# A nanobody against nucleoid-associated protein PMT9312_0020

The site on PMT9312_0020, a nucleoid-associated protein from Prochlorococcus marinus, posed a mixed chemical problem. Its strands carried several glutamates alongside basic residues and a tryptophan, with nonpolar side chains near the adjoining helices. A binder covering such a surface has to replace the water it strips from charged groups with partners of its own.

Target sequence: MAGFGLPNFGQLTEAFKKAKQIQQDAQKLQDELENMEIEGESDDEMVKVWISGNQLPLRVEVQENILNSDKEKIEQNILQAIQKAHELSTTTMKERMNDLTGGLNLNLPGFDNTDS

Starting nanobody (VHH): EVQLVESGGGLVQPGGSLRLSCAASGFTFSKYYMYWVRQAPGKGLEWVATIYRDGSRKYYVDSVKGRFTISRDNAKKSLYLQMNSLRAEDTAVYYCARGPPGLAVIPGGVSFLDYRGQGTLVTVSS

This is the structural model for those sequences.
Amino acid sequence: MAGFGLPNFGQLTEAFKKAKQIQQDAQKLQDELENMEIEGESDDEMVKVWISGNQLPLRVEVQENILNSDKEKIEQNILQAIQKAHELSTTTMKERMNDLTGGLNLNLPGFDNTDS
Amino acid sequence: EVQLVESGGGLVQPGGSLRLSCAASGFTFSKYYMYWVRQAPGKGLEWVATIYRDGSRKYYVDSVKGRFTISRDNAKKSLYLQMNSLRAEDTAVYYCARGPPGLAVIPGGVSFLDYRGQGTLVTVSS
Repeated sequence: MAGFGLPNFGQLTEAFKKAKQIQQDAQKLQDELENMEIEGESDDEMVKVWISGNQLPLRVEVQENILNSDKEKIEQNILQAIQKAHELSTTTMKERMNDLTGGLNLNLPGFDNTDS
Repeated sequence: EVQLVESGGGLVQPGGSLRLSCAASGFTFSKYYMYWVRQAPGKGLEWVATIYRDGSRKYYVDSVKGRFTISRDNAKKSLYLQMNSLRAEDTAVYYCARGPPGLAVIPGGVSFLDYRGQGTLVTVSS
């Protein structure tokens, strides 16, 4: 039956399959982000931090010899490591969100990566 | 050019052991988290194991925990997978892979991985 006044059965089936795929893709993204461990390392490699893809703090490691540095150097290394982990997490999240929106068909209003 | 070359596969009986190797070149191996992934006949890719770039931490898919050991030698630019207590369901083509620098993806996240080699076939059968 052609779709005058009512969607045909094939069109309803395709819409349901697409909605289910979108839900599955969003859940996969959430799971991937929660399972990522993103490393940030200070410029002189004395401090490393790890955060998850959704930016939960996970772990810090320091090189033993940083303990001989003055306070300001220690603080600078910690900040650098955090900043680098945050930058990589943000970039990774943007890339995964762009991949998801590319899979969602660009008919959705407001999804236009070319203008941002 | 980035190259990843797998070797060490073969035919083995259930309960047997194999050691896979991956020779890496064309990039600074010690800066990358490294992975083993596998593809059973007619199936999609499955993540098997991850190792930190300094070797300090290792993660495995549940089905291989206690049986497989991932390791690396950064001086030799080599990645290894020691496979013990092999089962028929371990039959697959095994690929080594690298991820983006500073990013570790753990279970189910094969989409960011770069697996360029031909793989090495592991067959577990009587």

All structures and outcomes here are unverified predictions from a structural model, not measurements. Residues are numbered sequentially along each chain, without an antibody scheme. Each variant was made from, and compared with, the baseline, meaning the best design up to that point.

## CDR3 along the target's strand and helices

The first variant had isoleucine in place of the binder's Leu103, which lay against target Met36 and Ile38. It ranked higher and became the baseline. Isoleucine kept both contacts and also reached target Leu88 and Thr92, so its branching probably fitted this largely nonpolar patch better.

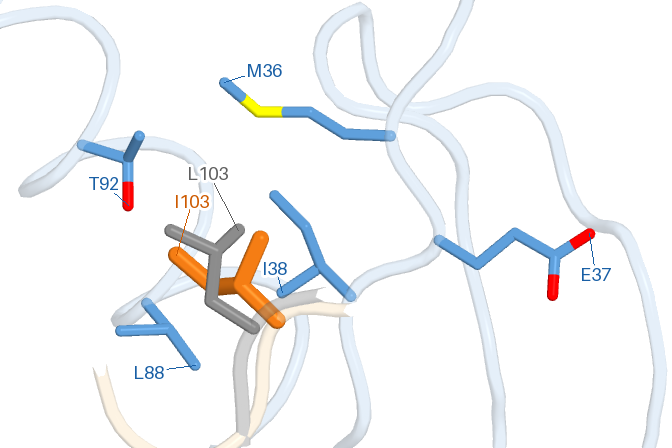
Isoleucine (orange) in place of Leu103 (gray), with target Met36, Ile38, Leu88 and Thr92 (blue). In every panel, a dashed line is a polar contact in that particular model; the description keeps to bonds found in a majority of the models.

Next came arginine in place of Gly102, whose backbone hydrogen-bonded to that of target Glu39, and alanine in place of Gly109, which had no lasting contact. Predicted affinity rose slightly, and both swaps were carried forward. Arginine kept the backbone bond and added salt bridges to target Glu39 and Glu41, while alanine grazed target Glu32. Charge pairing was a plausible reason, though this variant did not separate the swaps.

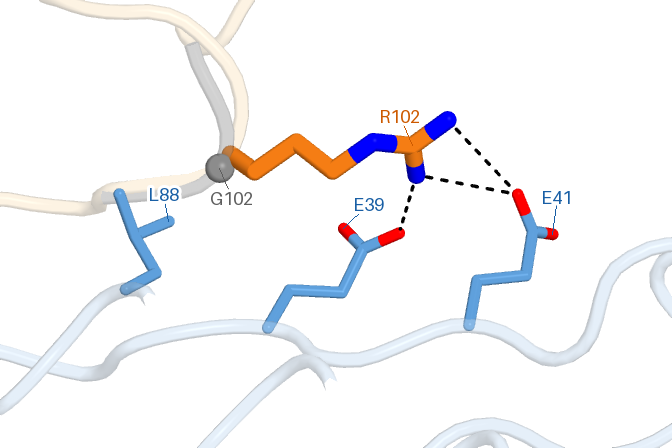
Arginine in place of Gly102, near target Glu39, Glu41 and Leu88.

Tyrosine was put in place of Phe112, which rested on target Met36 and Arg96. The ranking hardly moved, and the baseline stood. Tyrosine added hydrogen bonds to target Glu32 and Arg96, which may only have repaid the cost of taking its hydroxyl out of water.

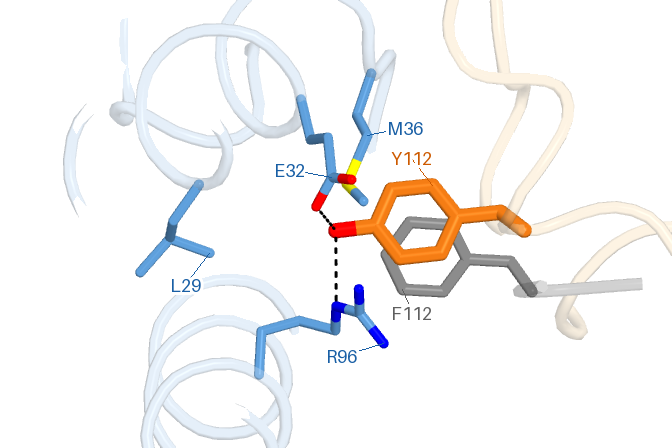
Tyrosine in place of Phe112, near target Glu32, Met36 and Arg96.

Another variant had leucine in place of Ala104, a backbone partner of target Glu37. Predicted affinity was essentially unchanged, so alanine stayed. Leucine preserved the backbone bond and leaned on Glu37, but binder Tyr52 lost its hydrogen bond to that glutamate; gains and losses perhaps cancelled.

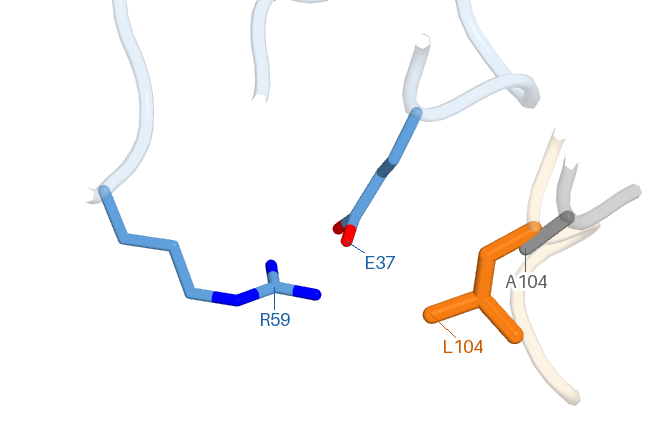
Leucine in place of Ala104, near target Glu37 and Arg59.

Glycine then returned in place of Arg102, the salt-bridge partner of target Glu39 and Glu41. This was a poorer predicted binder and was dropped. Only the backbone bond remained at this position. Since binder Ala109 was retained, the comparison isolated the arginine side chain, whose charge likely mattered.

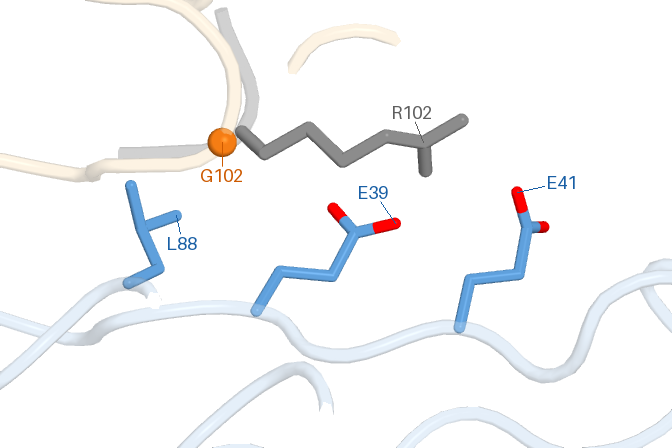
Glycine in place of Arg102, near target Glu39 and Glu41.

Asparagine in place of the same Arg102 was combined with glycine in place of Ala109, which brushed target Glu32. The variant ranked lower. Asparagine hydrogen-bonded to target Glu39, but the salt bridges were gone and glycine made no steady contact. A neutral amide seemed a poor substitute for a charge, though either swap could have contributed.

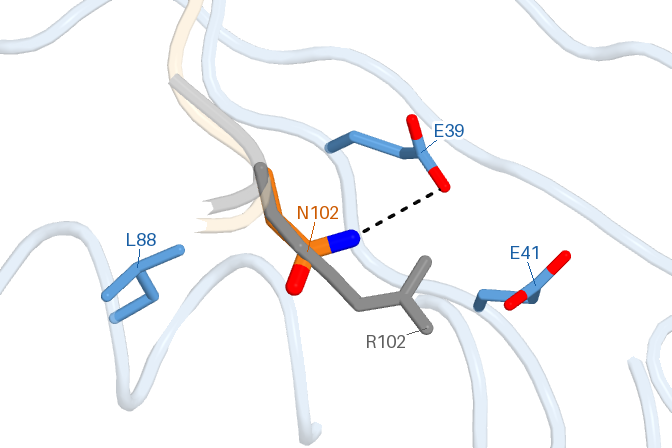
Asparagine in place of Arg102, near target Glu39 and Glu41.

## CDR2 and its neighbouring loops

One variant paired glutamine in place of Arg57, which lay against the like-charged target Arg59, with histidine in place of Ala104, the backbone partner of target Glu37. Predicted affinity fell slightly. Glutamine only skimmed target Glu61, and histidine added a hydrogen bond to Glu37 while binder Tyr52 lost its own. Binder Arg53 also lost its bridge to target Glu41, so disturbed neighbours may have outweighed any relief from repulsion.

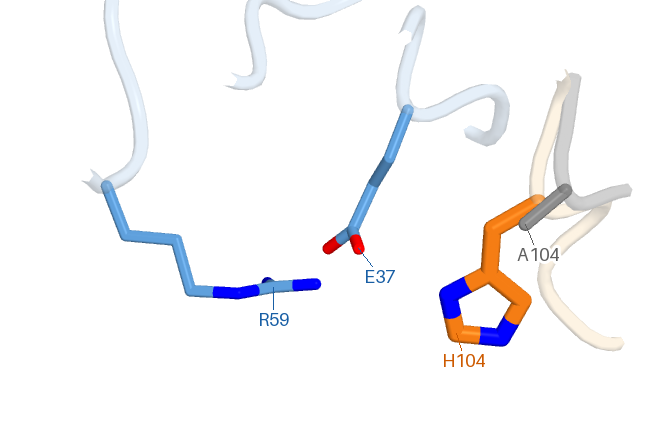
Histidine in place of Ala104, near target Glu37 and Arg59.

Binder Tyr52 hydrogen-bonded to target Glu37 and Arg59 and sat against target Trp50. Serine went in its place, along with leucine in place of Phe112, the neighbour of target Met36 and Arg96. The result ranked far lower. The complex could not be modelled with confidence, so no contacts could explain the loss or assign it to one swap.

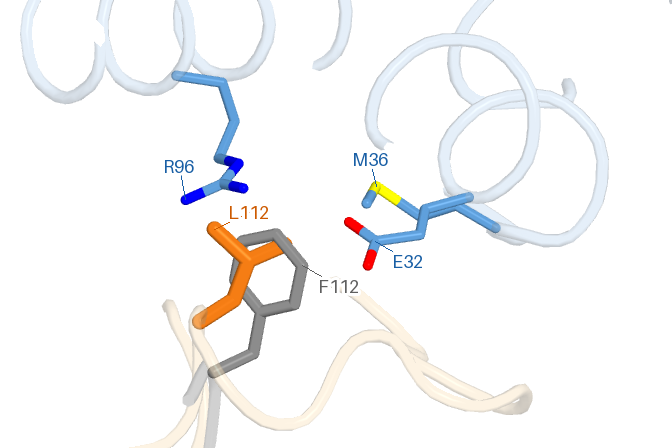
Leucine in place of Phe112, with target Glu32, Met36 and Arg96.

Tryptophan in place of Tyr52 altered that hydrogen-bonding position alone. It made a far poorer predicted binder, and tyrosine stayed. The larger ring touched target Glu37, Trp50 and Arg59 but made neither hydrogen bond, suggesting that aromatic bulk could not replace a well-placed hydroxyl.

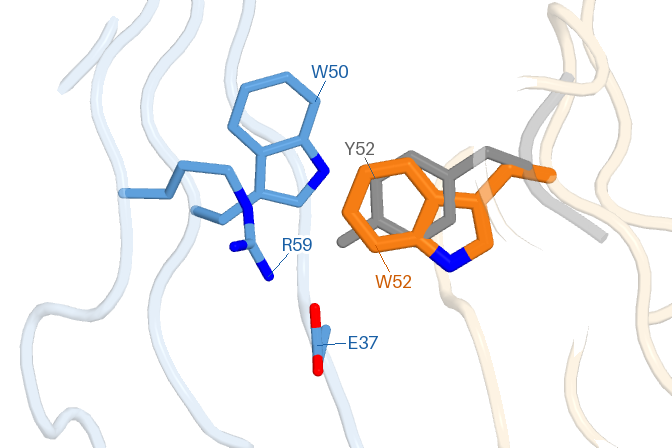
Tryptophan in place of Tyr52, near target Glu37, Trp50 and Arg59.

In CDR1, alanine went in place of Tyr33, which hydrogen-bonded to target Glu39 and Trp50. With it came glutamate in place of Arg53, which formed salt bridges with target Glu39 and Glu41. Predicted affinity fell steeply, and neither swap was kept. Alanine had no stable contact, and the new glutamate put negative charge beside Glu39. Lost bonds and repulsion probably both hurt, in unknown shares.

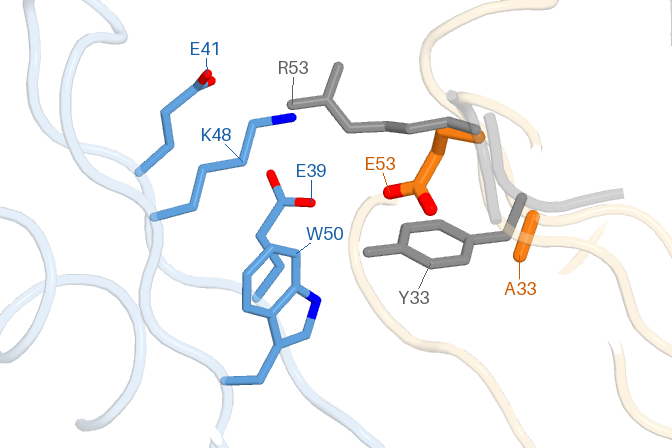
Glutamate in place of Arg53 and alanine in place of Tyr33, with target Glu39, Glu41, Lys48 and Trp50.

## CDR3 from the helix end to the glutamates

Proline was tried in place of Ile106, which touched target Glu37 and shared a backbone hydrogen bond with target Asn35. Threonine also went in place of Phe112, which lay on target Met36 and Arg96. This better predicted binder became the baseline. Proline gave up the backbone bond but nestled against target Glu32, Asn35 and Met36, while threonine made no persistent contact. Binder Tyr59 and Ala104 now pressed on target Glu37. Proline may have stiffened the loop in a suitable shape, but neither swap was tested alone.

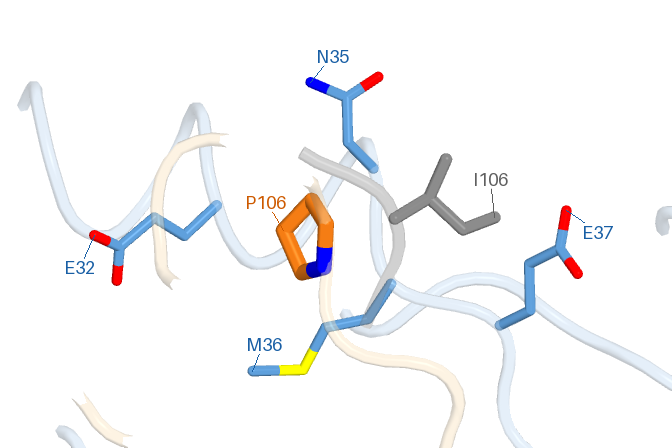
Proline in place of Ile106, near target Glu32, Asn35, Met36 and Glu37.

Glycine in place of Arg102, still bridging target Glu39 and Glu41, was then joined by lysine in place of Ala104, which lay along target Glu37. The pair ranked lower. Lysine formed a salt bridge with Glu37, and others appeared elsewhere, but the arginine's bridges vanished and binder Tyr59 let go of Glu37. The new charge pairs apparently could not make up for these losses.

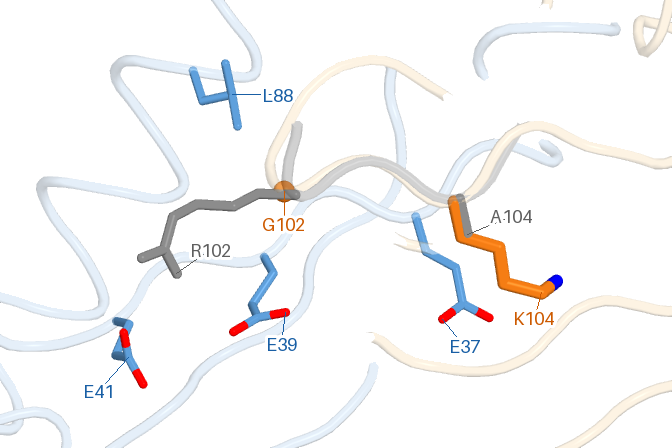
Glycine in place of Arg102 and lysine in place of Ala104, with target Glu37, Glu39 and Glu41.

Leucine in place of the bridging Arg102 came with serine in place of Ala109, by now resting on target Glu32. Predicted affinity fell a little, leaving the baseline in place. Leucine kept the backbone bond and touched target Glu39 and Leu88, while serine scarcely reached Glu32. Nonpolar contact may have partly compensated for the missing charge.

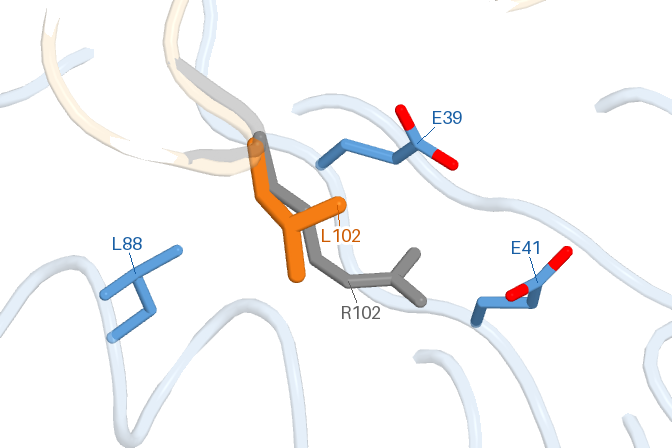
Leucine in place of Arg102, near target Glu39, Glu41 and Leu88.

## CDR2 opposite target Arg59

Aspartate in place of Arg57 reversed the charge lying against target Arg59. The variant ranked lower and was set aside. Aspartate formed a salt bridge with that arginine but sat near target Glu61, and binder Tyr52 lost its hold on target Trp50 and Arg59. Repulsion and the disturbed tyrosine likely cost more than the bridge supplied.

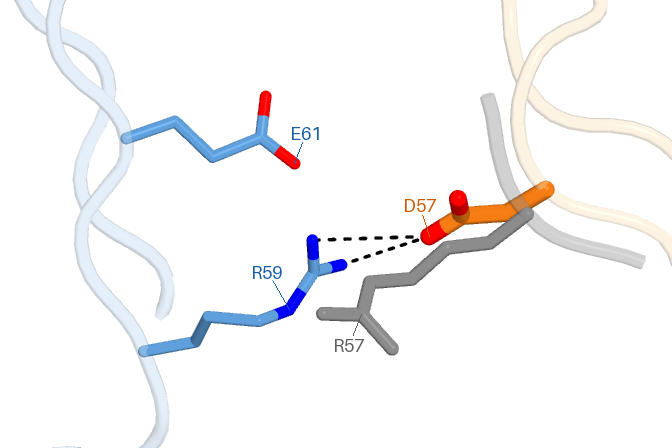
Aspartate in place of Arg57, near target Arg59 and Glu61.

## The whole interface

The best design overall carried Arg102, Ile103, Pro106, Ala109 and Thr112. It ranked far higher than the start, and its interface was modelled with confidence.

Final sequence: EVQLVESGGGLVQPGGSLRLSCAASGFTFSKYYMYWVRQAPGKGLEWVATIYRDGSRKYYVDSVKGRFTISRDNAKKSLYLQMNSLRAEDTAVYYCARGPPRIAVPPGAVSTLDYRGQGTLVTVSS

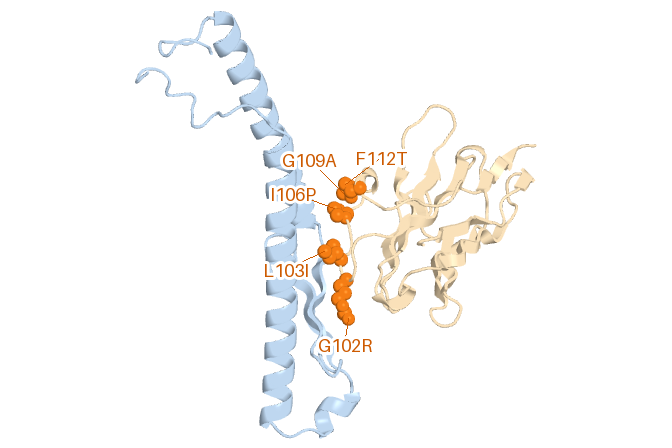
The final complex, with the target pale blue, the binder pale orange and side chains that differ from the start as orange spheres.

The predictions favored a CDR3 whose backbone paired with target Glu39 and Glu37 through binder positions 102 and 104. They preferred arginine at 102, facing the glutamates, and isoleucine at 103, on the nonpolar patch. Alanine sufficed at 104, and Pro106 with Thr112 was favored as a pair. Outside CDR3, they supported keeping the binder's hydrogen-bonding Tyr52 and, on joint evidence, Tyr33 and the positive Arg53. They disfavored removing the charge at 102, putting tryptophan at 52, placing acids beside the target's glutamates, and gaining a salt bridge at the expense of existing tyrosine contacts.